Q: A methionine on one of the target's helices sits in the middle of this site, between a pair of tyrosines. The target is a DUF4180 domain-containing protein from Chloroflexota, and the binder is a nanobody, numbered sequentially rather than by an antibody scheme.

Target: MADTLTTIQGVQMLVCAPDGKKLTGESEAVELIGETMYHGVDWILMPVERLDANFFQLKNRLAGHIIQKFVTYRKRLVILGDISSYVEQSSAFKAFVAETNRGTQIWFLKDLTELAARLEHMQQRECQ

Starting nanobody: QVQLQESGGGLVQPGGSLRLSCAASGRSIRTDPMSWFRQAPGKEREFVAVAMGDGDRTFYADSVQGRFTVSRDDAKNTVYLQMNSLKPEDTAVYYCAIQERTTRYNRTQYWGQGTQVTVSA

Folding the sequences together gives this model.
Amino acid sequence: MADTLTTIQGVQMLVCAPDGKKLTGESEAVELIGETMYHGVDWILMPVERLDANFFQLKNRLAGHIIQKFVTYRKRLVILGDISSYVEQSSAFKAFVAETNRGTQIWFLKDLTELAARLEHMQQRECQ
Amino acid sequence: QVQLQESGGGLVQPGGSLRLSCAASGRSIRTDPMSWFRQAPGKEREFVAVAMGDGDRTFYADSVQGRFTVSRDDAKNTVYLQMNSLKPEDTAVYYCAIQERTTRYNRTQYWGQGTQVTVSA
Repeated sequence: MADTLTTIQGVQMLVCAPDGKKLTGESEAVELIGETMYHGVDWILMPVERLDANFFQLKNRLAGHIIQKFVTYRKRLVILGDISSYVEQSSAFKAFVAETNRGTQIWFLKDLTELAARLEHMQQRECQ
Repeated sequence: QVQLQESGGGLVQPGGSLRLSCAASGRSIRTDPMSWFRQAPGKEREFVAVAMGDGDRTFYADSVQGRFTVSRDDAKNTVYLQMNSLKPEDTAVYYCAIQERTTRYNRTQYWGQGTQVTVSA
């Protein structure tokens, strides 16, 4: 399957295909950022299936390096899917997800319903 | 509406260099990312480089990292692509693009007409 464009709550996003190339390092992040430049979008919806086990092992610093790449180039990354097994197995990862979700640049969300609610809340606050 | 015009393409030998220019008109480019893309025969258009609107930040596709340099001159409303150590695989039509912010959350992409670069012995 190919990555697609969609609009969710008025926000245009690049939706990554679940069976696409895994985001295993900064090189793959570079390629994805380039794809967003091609489409002129700032938001990426990334299914958990596009991440490998190394992303969830915080001691290797891979998650932080990948995330920082997106932040540096002003890309918002939404990681979508069930990560409960990783959260339950690592208190460090649980804390990382909680802290990351407090911001607006990178979100770990379980489904599209949660995403729509987050976007609506964010947009209401920015209109104030 | 912004209009973009590329120039500087041509025929060059492998190992050679070219400098592409993209002149913008209709509005200032100072805050918008300016990108280069290329399309080789029979292939889809691919990202090459971007100069971010905040001045210093640049970003390159792996295939051109270390060989190409993107820069911008906001006073001249122009973005450049310095292409060194050119290879036959770099043969393509090169396009300039601007990612103009249209809402708080969205951008619209505008494209230039392209300039041909041919790297051939």

How do they meet?

A: All structures and binding outcomes here come from computation, with no experimental measurement behind them. That methionine, Met37, lies against the binder's Phe37, Phe47 and Val50, while neighboring Tyr38 meets the framework. CDR2 covers the target's Val30, Ile33 and Thr72 to Arg74. CDR3 reaches across Gly40 and Asp42 to Gln12 and the helix bearing Glu126.

Q: Trial 1 makes Phe59→Leu in CDR2 and Arg107→Leu in CDR3. What happens?

A: The pair is predicted to strengthen binding greatly. Leu59 fills the same hydrophobic patch as the phenylalanine, on the target's Val30, Ile33 and Tyr73, perhaps with a better fit. Leu107 gives up a salt bridge to the target's Asp42 but lies along Gly40, Val41 and Asp42. Both are carried forward in the new parent sequence.

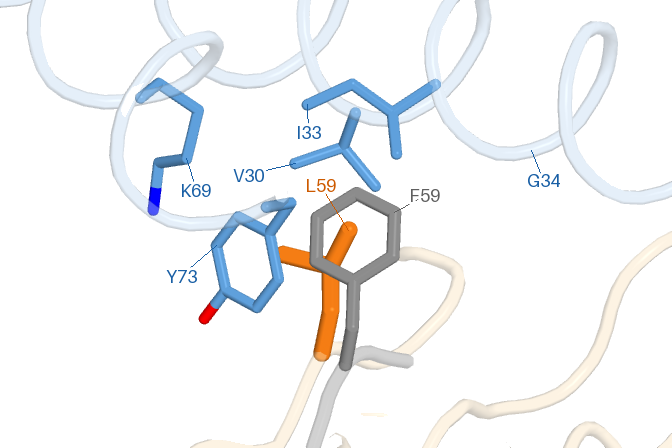
Phe59→Leu near the target's Val30, Ile33 and Tyr73, with the old side chain gray, the new one orange and target residues blue. Only one of the repeated predictions is pictured each time, with dashes for its possible hydrogen bonds; the text follows the consensus of the predictions, so the two can differ.

Q: Trial 2 puts Gln99→Arg and Leu107→Arg into CDR3. How does it fare?

A: It is predicted to weaken binding, so the parent sequence stays. Both arginines pair with the target's Asp42, but the binder's Arg101 loses its own bridge there. Position 99 also loses its hydrogen bond to the target's Met37 backbone and brings positive charge near Lys75. The arginines may be crowding one acid.

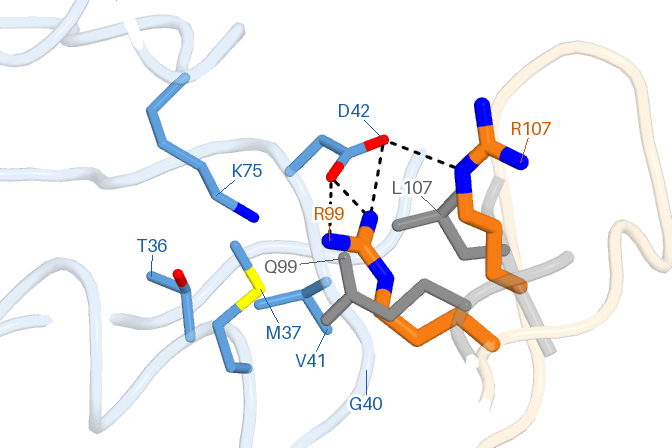
Gln99→Arg and Leu107→Arg with the target's Met37, Asp42 and Lys75.

Q: What about trial 3, Met52→Arg and Arg57→Asp in CDR2?

A: Binding is predicted to weaken sharply, and neither is kept. Met52 rests against the target's Tyr73 and Arg74, whereas Arg52 trades that for a backbone hydrogen bond to Thr72 and a like charge near Arg74. Asp57 loses the old arginine's bond to Thr72 and gains no salt bridge. The repulsion seems merely to move, at the cost of packing.

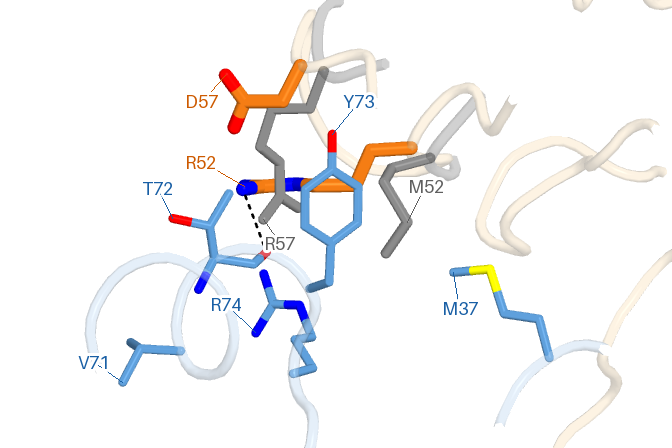
Met52→Arg and Arg57→Asp beside the target's Thr72, Tyr73 and Arg74.

Q: Trial 4 stays in CDR2 with Val50→Ala and Leu59→Tyr. The result?

A: These are predicted to weaken binding severely and are dropped. No reliable bound arrangement emerges, so the new contacts are unknown. Alanine would plausibly cover less of the target's Met37, and tyrosine may be too bulky for the Val30 patch.

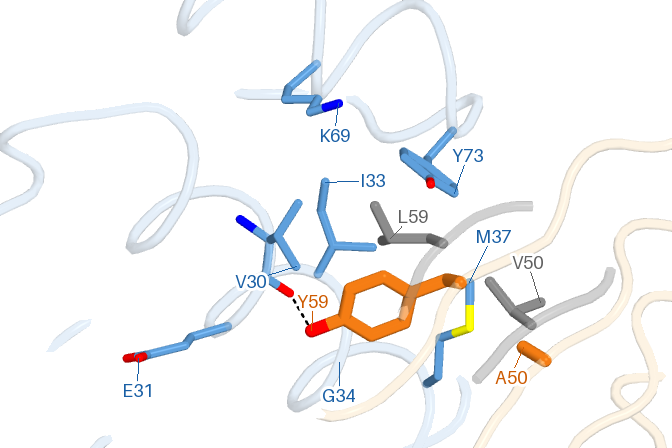
Leu59→Tyr and Val50→Ala with the target's Val30, Ile33, Met37 and Tyr73.

Q: And trial 5, Gly53→Ser in CDR2 with Asn106→Tyr in CDR3?

A: This variant is predicted to weaken binding and is set aside. Asn106 hydrogen-bonds to the backbone of the target's Gly10 and Gln12, while tyrosine only leans on Gln12, a likely cost. Gly53 grazes the target's Arg74, and serine finds no lasting contact.

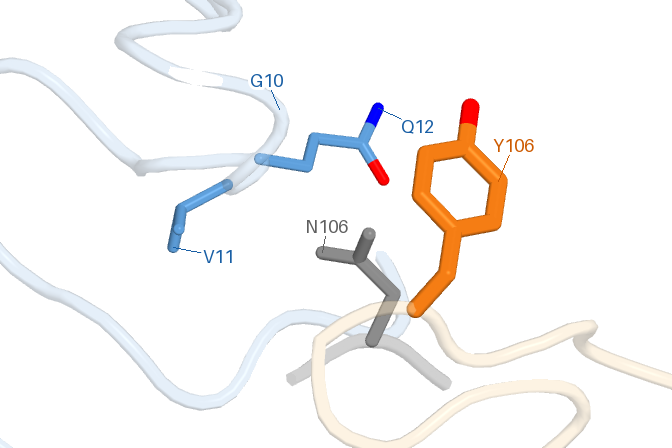
Asn106→Tyr next to the target's Gly10, Val11 and Gln12.

Q: Trial 6 brings Asp56→Gly and Arg57→Pro to CDR2. What follows?

A: Together they are predicted to strengthen binding, and both enter the parent sequence. Pro57 gives up the hydrogen bond to the target's Thr72, but settles against Tyr73 and removes a positive charge near Arg74. Position 56 has no stable target contact either way, so any contribution may come through loop shape.

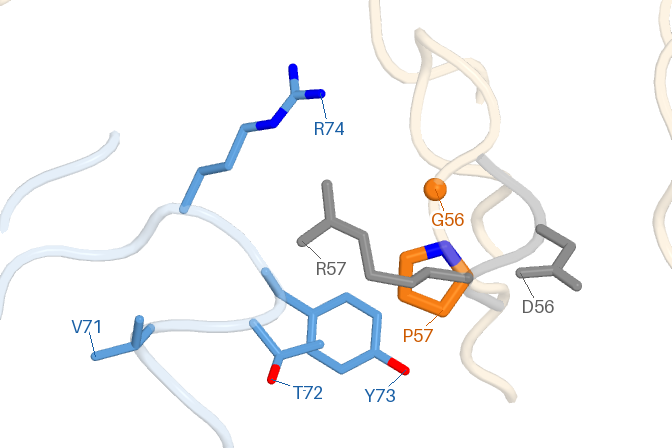
Arg57→Pro and Asp56→Gly by the target's Thr72, Tyr73 and Arg74.

Q: What comes of trial 7, Ser35→Lys in CDR1 and Arg101→Gln in CDR3?

A: Predicted binding is essentially unchanged, and the parent sequence stands. Where serine only brushes the target's Met37, Lys35 lies against it and bonds to its backbone, but the binder's Gln99 loses those same contacts. Gln101 forfeits the salt bridge to the target's Asp42, apparently at little net cost.

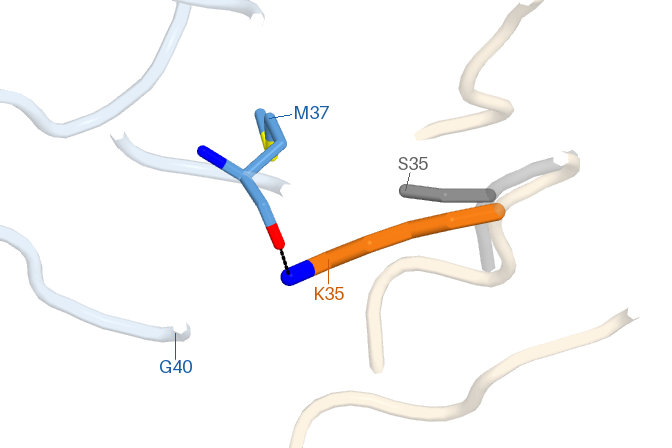
Ser35→Lys with the target's Met37 and Gly40.

Q: Trial 8 pairs Leu59→Phe in CDR2 with Tyr105→Phe in CDR3. How does that go?

A: The pair is predicted to weaken binding greatly and is discarded. Phe59 shifts from the target's Ile33 toward Gly34, and several framework contacts with that helix disappear, suggesting that the ring displaces the binder. Phe105 keeps its hydrophobic neighbors and adds the target's Trp43, but lacks the hydroxyl to bond with Glu126.

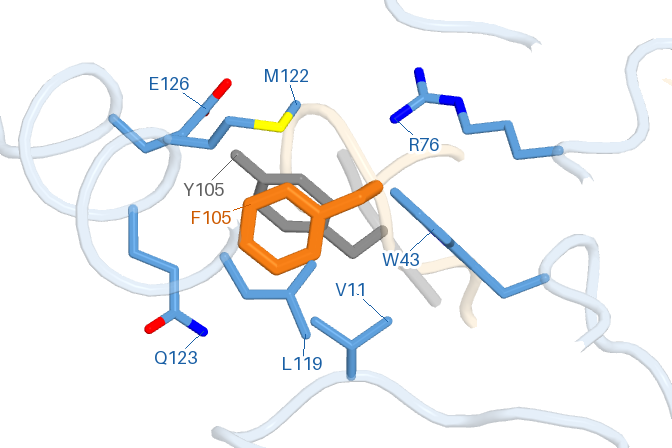
Tyr105→Phe among the target's Val11, Trp43, Met122, Gln123 and Glu126.

Q: Trial 9 has Arg101→Asn and Tyr105→Arg, both in CDR3. What is the effect?

A: They are predicted to weaken binding, so neither stays. Arg105 leaves the target's Val11 and Met122 for Gly10 and Gln123, and loses the bond to Glu126. The salt bridges from binder positions 101 and 104, to Asp42 and Glu126 respectively, also vanish. These losses may add up.

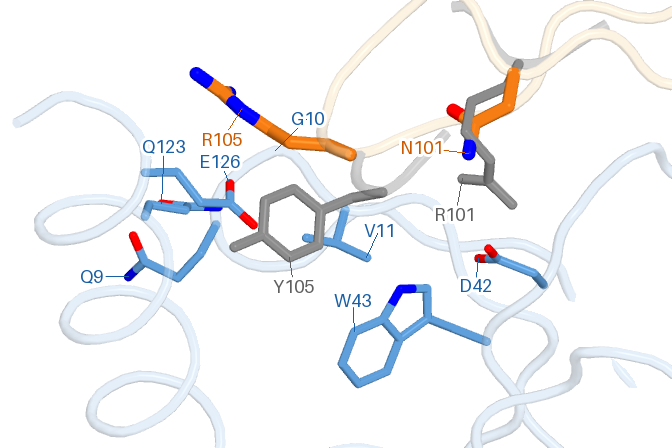
Tyr105→Arg and Arg101→Asn with the target's Val11, Asp42, Gln123 and Glu126.

Q: And Ser35→Glu in CDR1 with Leu59→Phe in CDR2, for trial 10?

A: Binding is predicted to weaken drastically, and the parent sequence is retained. The complex cannot be placed with confidence, so no new contacts can be read. Glutamate may be poorly tolerated beside the target's Met37, though Phe59 is the feature shared with trial 8.

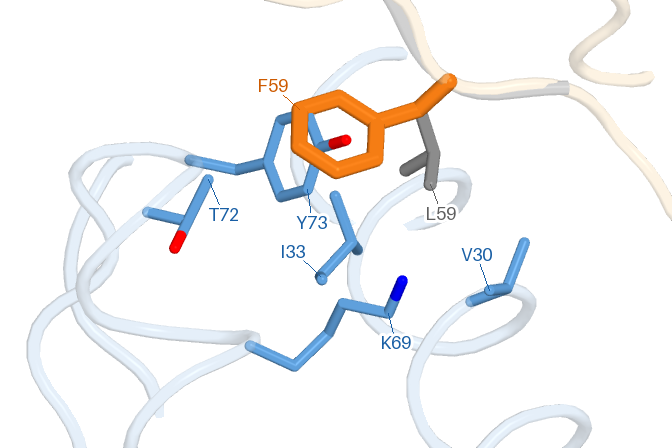
Leu59→Phe laid onto the earlier design's pose, near the target's Val30, Ile33 and Tyr73.

Q: Trial 11 combines Leu59→Val in CDR2 and Asn106→His in CDR3. What happens?

A: This is predicted to weaken binding by a wide margin and is not kept. The shorter valine still meets the target's Val30 and Tyr73 but no longer reaches Ile33. His106 only skims the target's Gly10, without the asparagine's backbone hydrogen bonds. Either could be responsible.

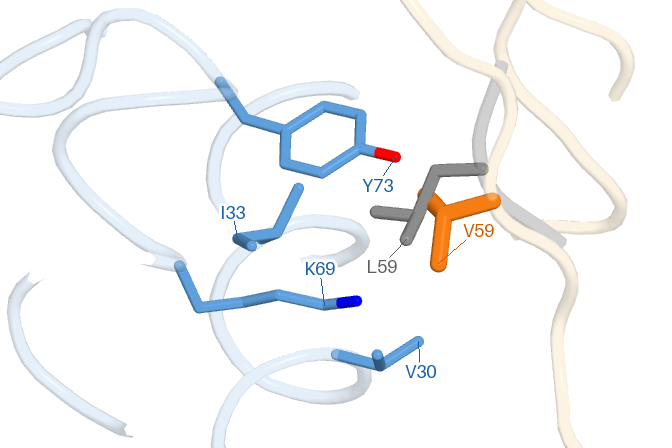
Leu59→Val with the target's Val30, Ile33 and Tyr73.

Q: What about trial 12, Pro57→Ser in CDR2 and Arg101→Tyr in CDR3?

A: Binding is predicted to stay about level, leaving the parent sequence in place. Ser57 touches the target's Tyr73 as proline does, so the ring seems dispensable. Tyr101 replaces the salt bridge with hydrogen bonds to the target's Asp42 and Arg74, while the binder's Thr31 loses its bond to Arg74.

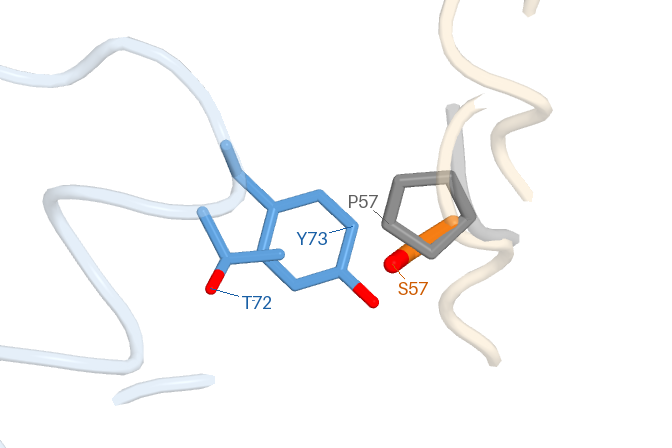
Pro57→Ser beside the target's Thr72 and Tyr73.

Q: Trial 13 makes Asn106→Gln and Leu107→Gly in CDR3. The outcome?

A: There is no appreciable change in predicted binding, and neither is adopted. Gln106 preserves the amide and its bond to the target's Gly10 backbone. Gly107 loses the leucine's contacts with Gly40 to Asp42, but the binder's backbone at 105 and 107 now bonds to the target's Gln12, which may compensate.

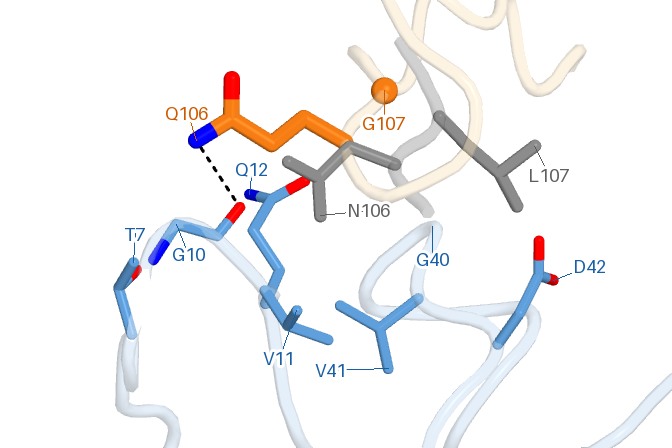
Asn106→Gln and Leu107→Gly near the target's Gly10, Gln12 and Gly40 to Asp42.

Q: How does trial 14 fare, with Pro33→Trp in CDR1 and Tyr105→Asn in CDR3?

A: It is predicted to weaken binding and goes no further. Trp33 spreads over the target's Met37, Tyr73 and Arg74, where proline makes only glancing contact with Arg74. Asn105, however, keeps just Val11, losing Met122, Gln123 and Glu126. That loss plausibly outweighs the added surface, unless the tryptophan is itself a burden.

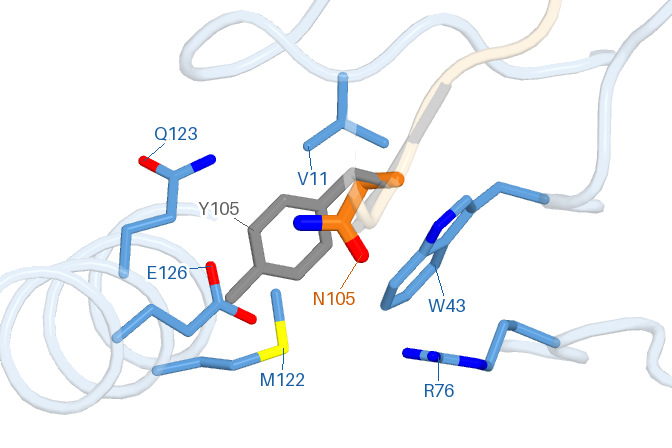
Tyr105→Asn with the target's Val11, Met122, Gln123 and Glu126.

Q: Trial 15 introduces Pro57→Ala and Leu59→Ile in CDR2. What do they do?

A: They are predicted to weaken binding markedly and are left behind. Ala57 keeps the contact with the target's Tyr73. Ile59 gains a backbone hydrogen bond to Tyr73 but, like valine, misses Ile33. Since serine appears tolerated at 57, the likelier cause is isoleucine, which branches closer to the backbone than leucine.

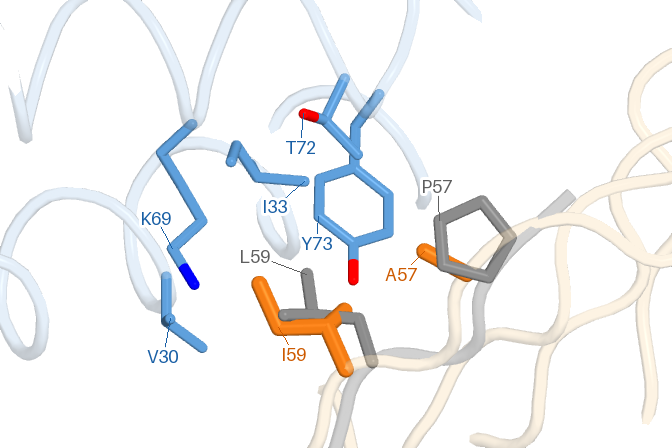
Leu59→Ile and Pro57→Ala near the target's Val30, Ile33 and Tyr73.

Q: And trial 16, Gln99→Asn and Gln109→Val in CDR3?

A: This pair is predicted to strengthen binding and joins the parent sequence. The shorter Asn99 keeps the hydrogen bond to the target's Met37 backbone. Val109 exchanges bonds to the Met37 and Tyr38 backbone for contact with His39. The binder's Pro33 and Met52 now meet Met37 as Phe47 leaves it. A snugger fit is possible, but neither substitution can be credited alone.

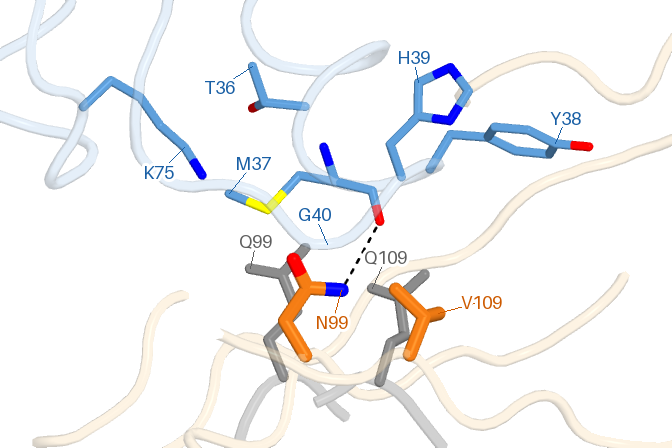
Gln109→Val and Gln99→Asn along the target's Met37, Tyr38, His39 and Gly40.

Q: Trial 17 has Ser35→Ala in CDR1 and Thr58→Asn in CDR2. What results?

A: Predicted binding hardly moves, so the parent sequence holds. Ala35 loses only a marginal touch on the target's Met37. Position 58 bonds to the target's Tyr73 through its own backbone, which asparagine supplies as well as threonine.

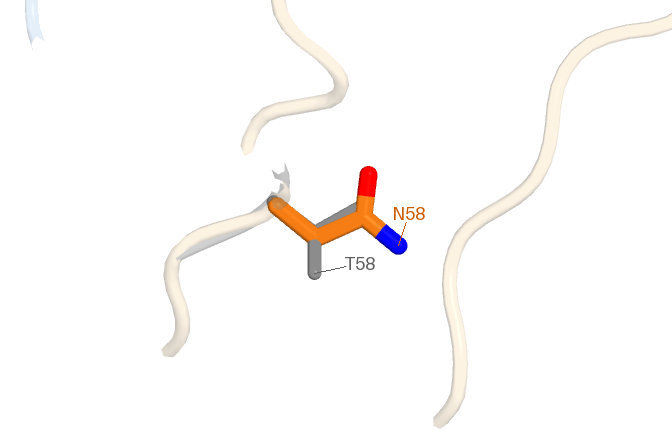
Thr58→Asn, with no target residue close enough to be drawn.

Q: What of trial 18, Tyr105→Leu and Leu107→Arg in CDR3?

A: Binding is predicted to remain much the same, and they are not carried forward. Leu105 touches the target's Gly10 and Gln123, giving up Val11, Met122 and Glu126. Arg107 regains the salt bridge to the target's Asp42, perhaps offsetting that loss. This also hints that Leu59 matters more than Leu107 in trial 1.

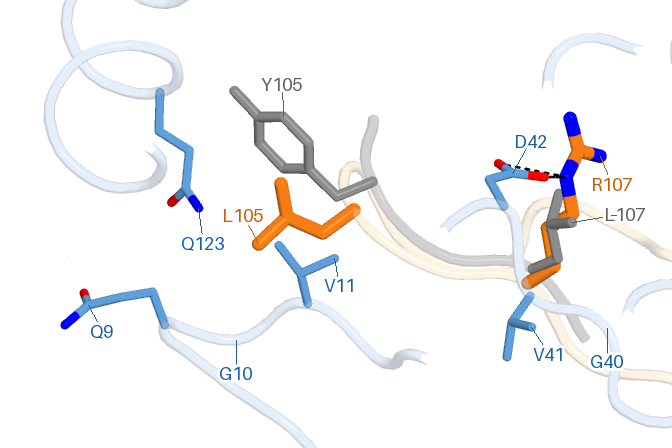
Tyr105→Leu and Leu107→Arg with the target's Gly10, Val11, Asp42 and Gln123.

Q: Which design is best overall?

A: The one from trial 16, carrying Asp56→Gly, Arg57→Pro, Phe59→Leu, Gln99→Asn, Arg107→Leu and Gln109→Val. It is predicted to bind far more strongly than the starting nanobody, with a confidently modelled interface.

Final nanobody: QVQLQESGGGLVQPGGSLRLSCAASGRSIRTDPMSWFRQAPGKEREFVAVAMGDGGPTLYADSVQGRFTVSRDDAKNTVYLQMNSLKPEDTAVYYCAINERTTRYNLTVYWGQGTQVTVSA

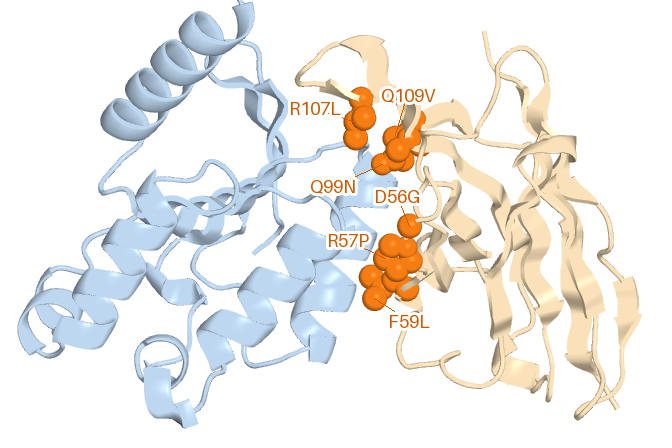
The whole final complex, with the target pale blue, the binder pale orange and side chains that differ from the start as orange spheres.

Q: So what does this target want from a binder?

A: The predictions favor leucine at binder position 59, spanning the target's Val30, Ile33 and Tyr73. Every trial replacing it, whether with an aromatic or a beta-branched residue, is predicted to weaken binding greatly, though always alongside another substitution. They also favor hydrophobic cover for the target's Met37 and Tyr38, supplied by the binder's Pro33, Phe37, Val50, Met52 and Trp111, and a small, uncharged residue at 57 against the target's Tyr73.

In CDR3, they favor Asn99 together with Val109, and amides at 99 and 106 that can bond to exposed target backbone. Tyrosine is the best-supported choice at 105, joining hydrophobic contact with a bond to the target's Glu126, although leucine passes in combination with Arg107. Positions 58, 101 and 107 look more forgiving.

The things to avoid are rings at 106, short polar or charged residues at 105, and arginine at 52 or 99, close to the target's Arg74 and Lys75. In these predictions, close shape fit counts for more than extra salt bridges to Asp42.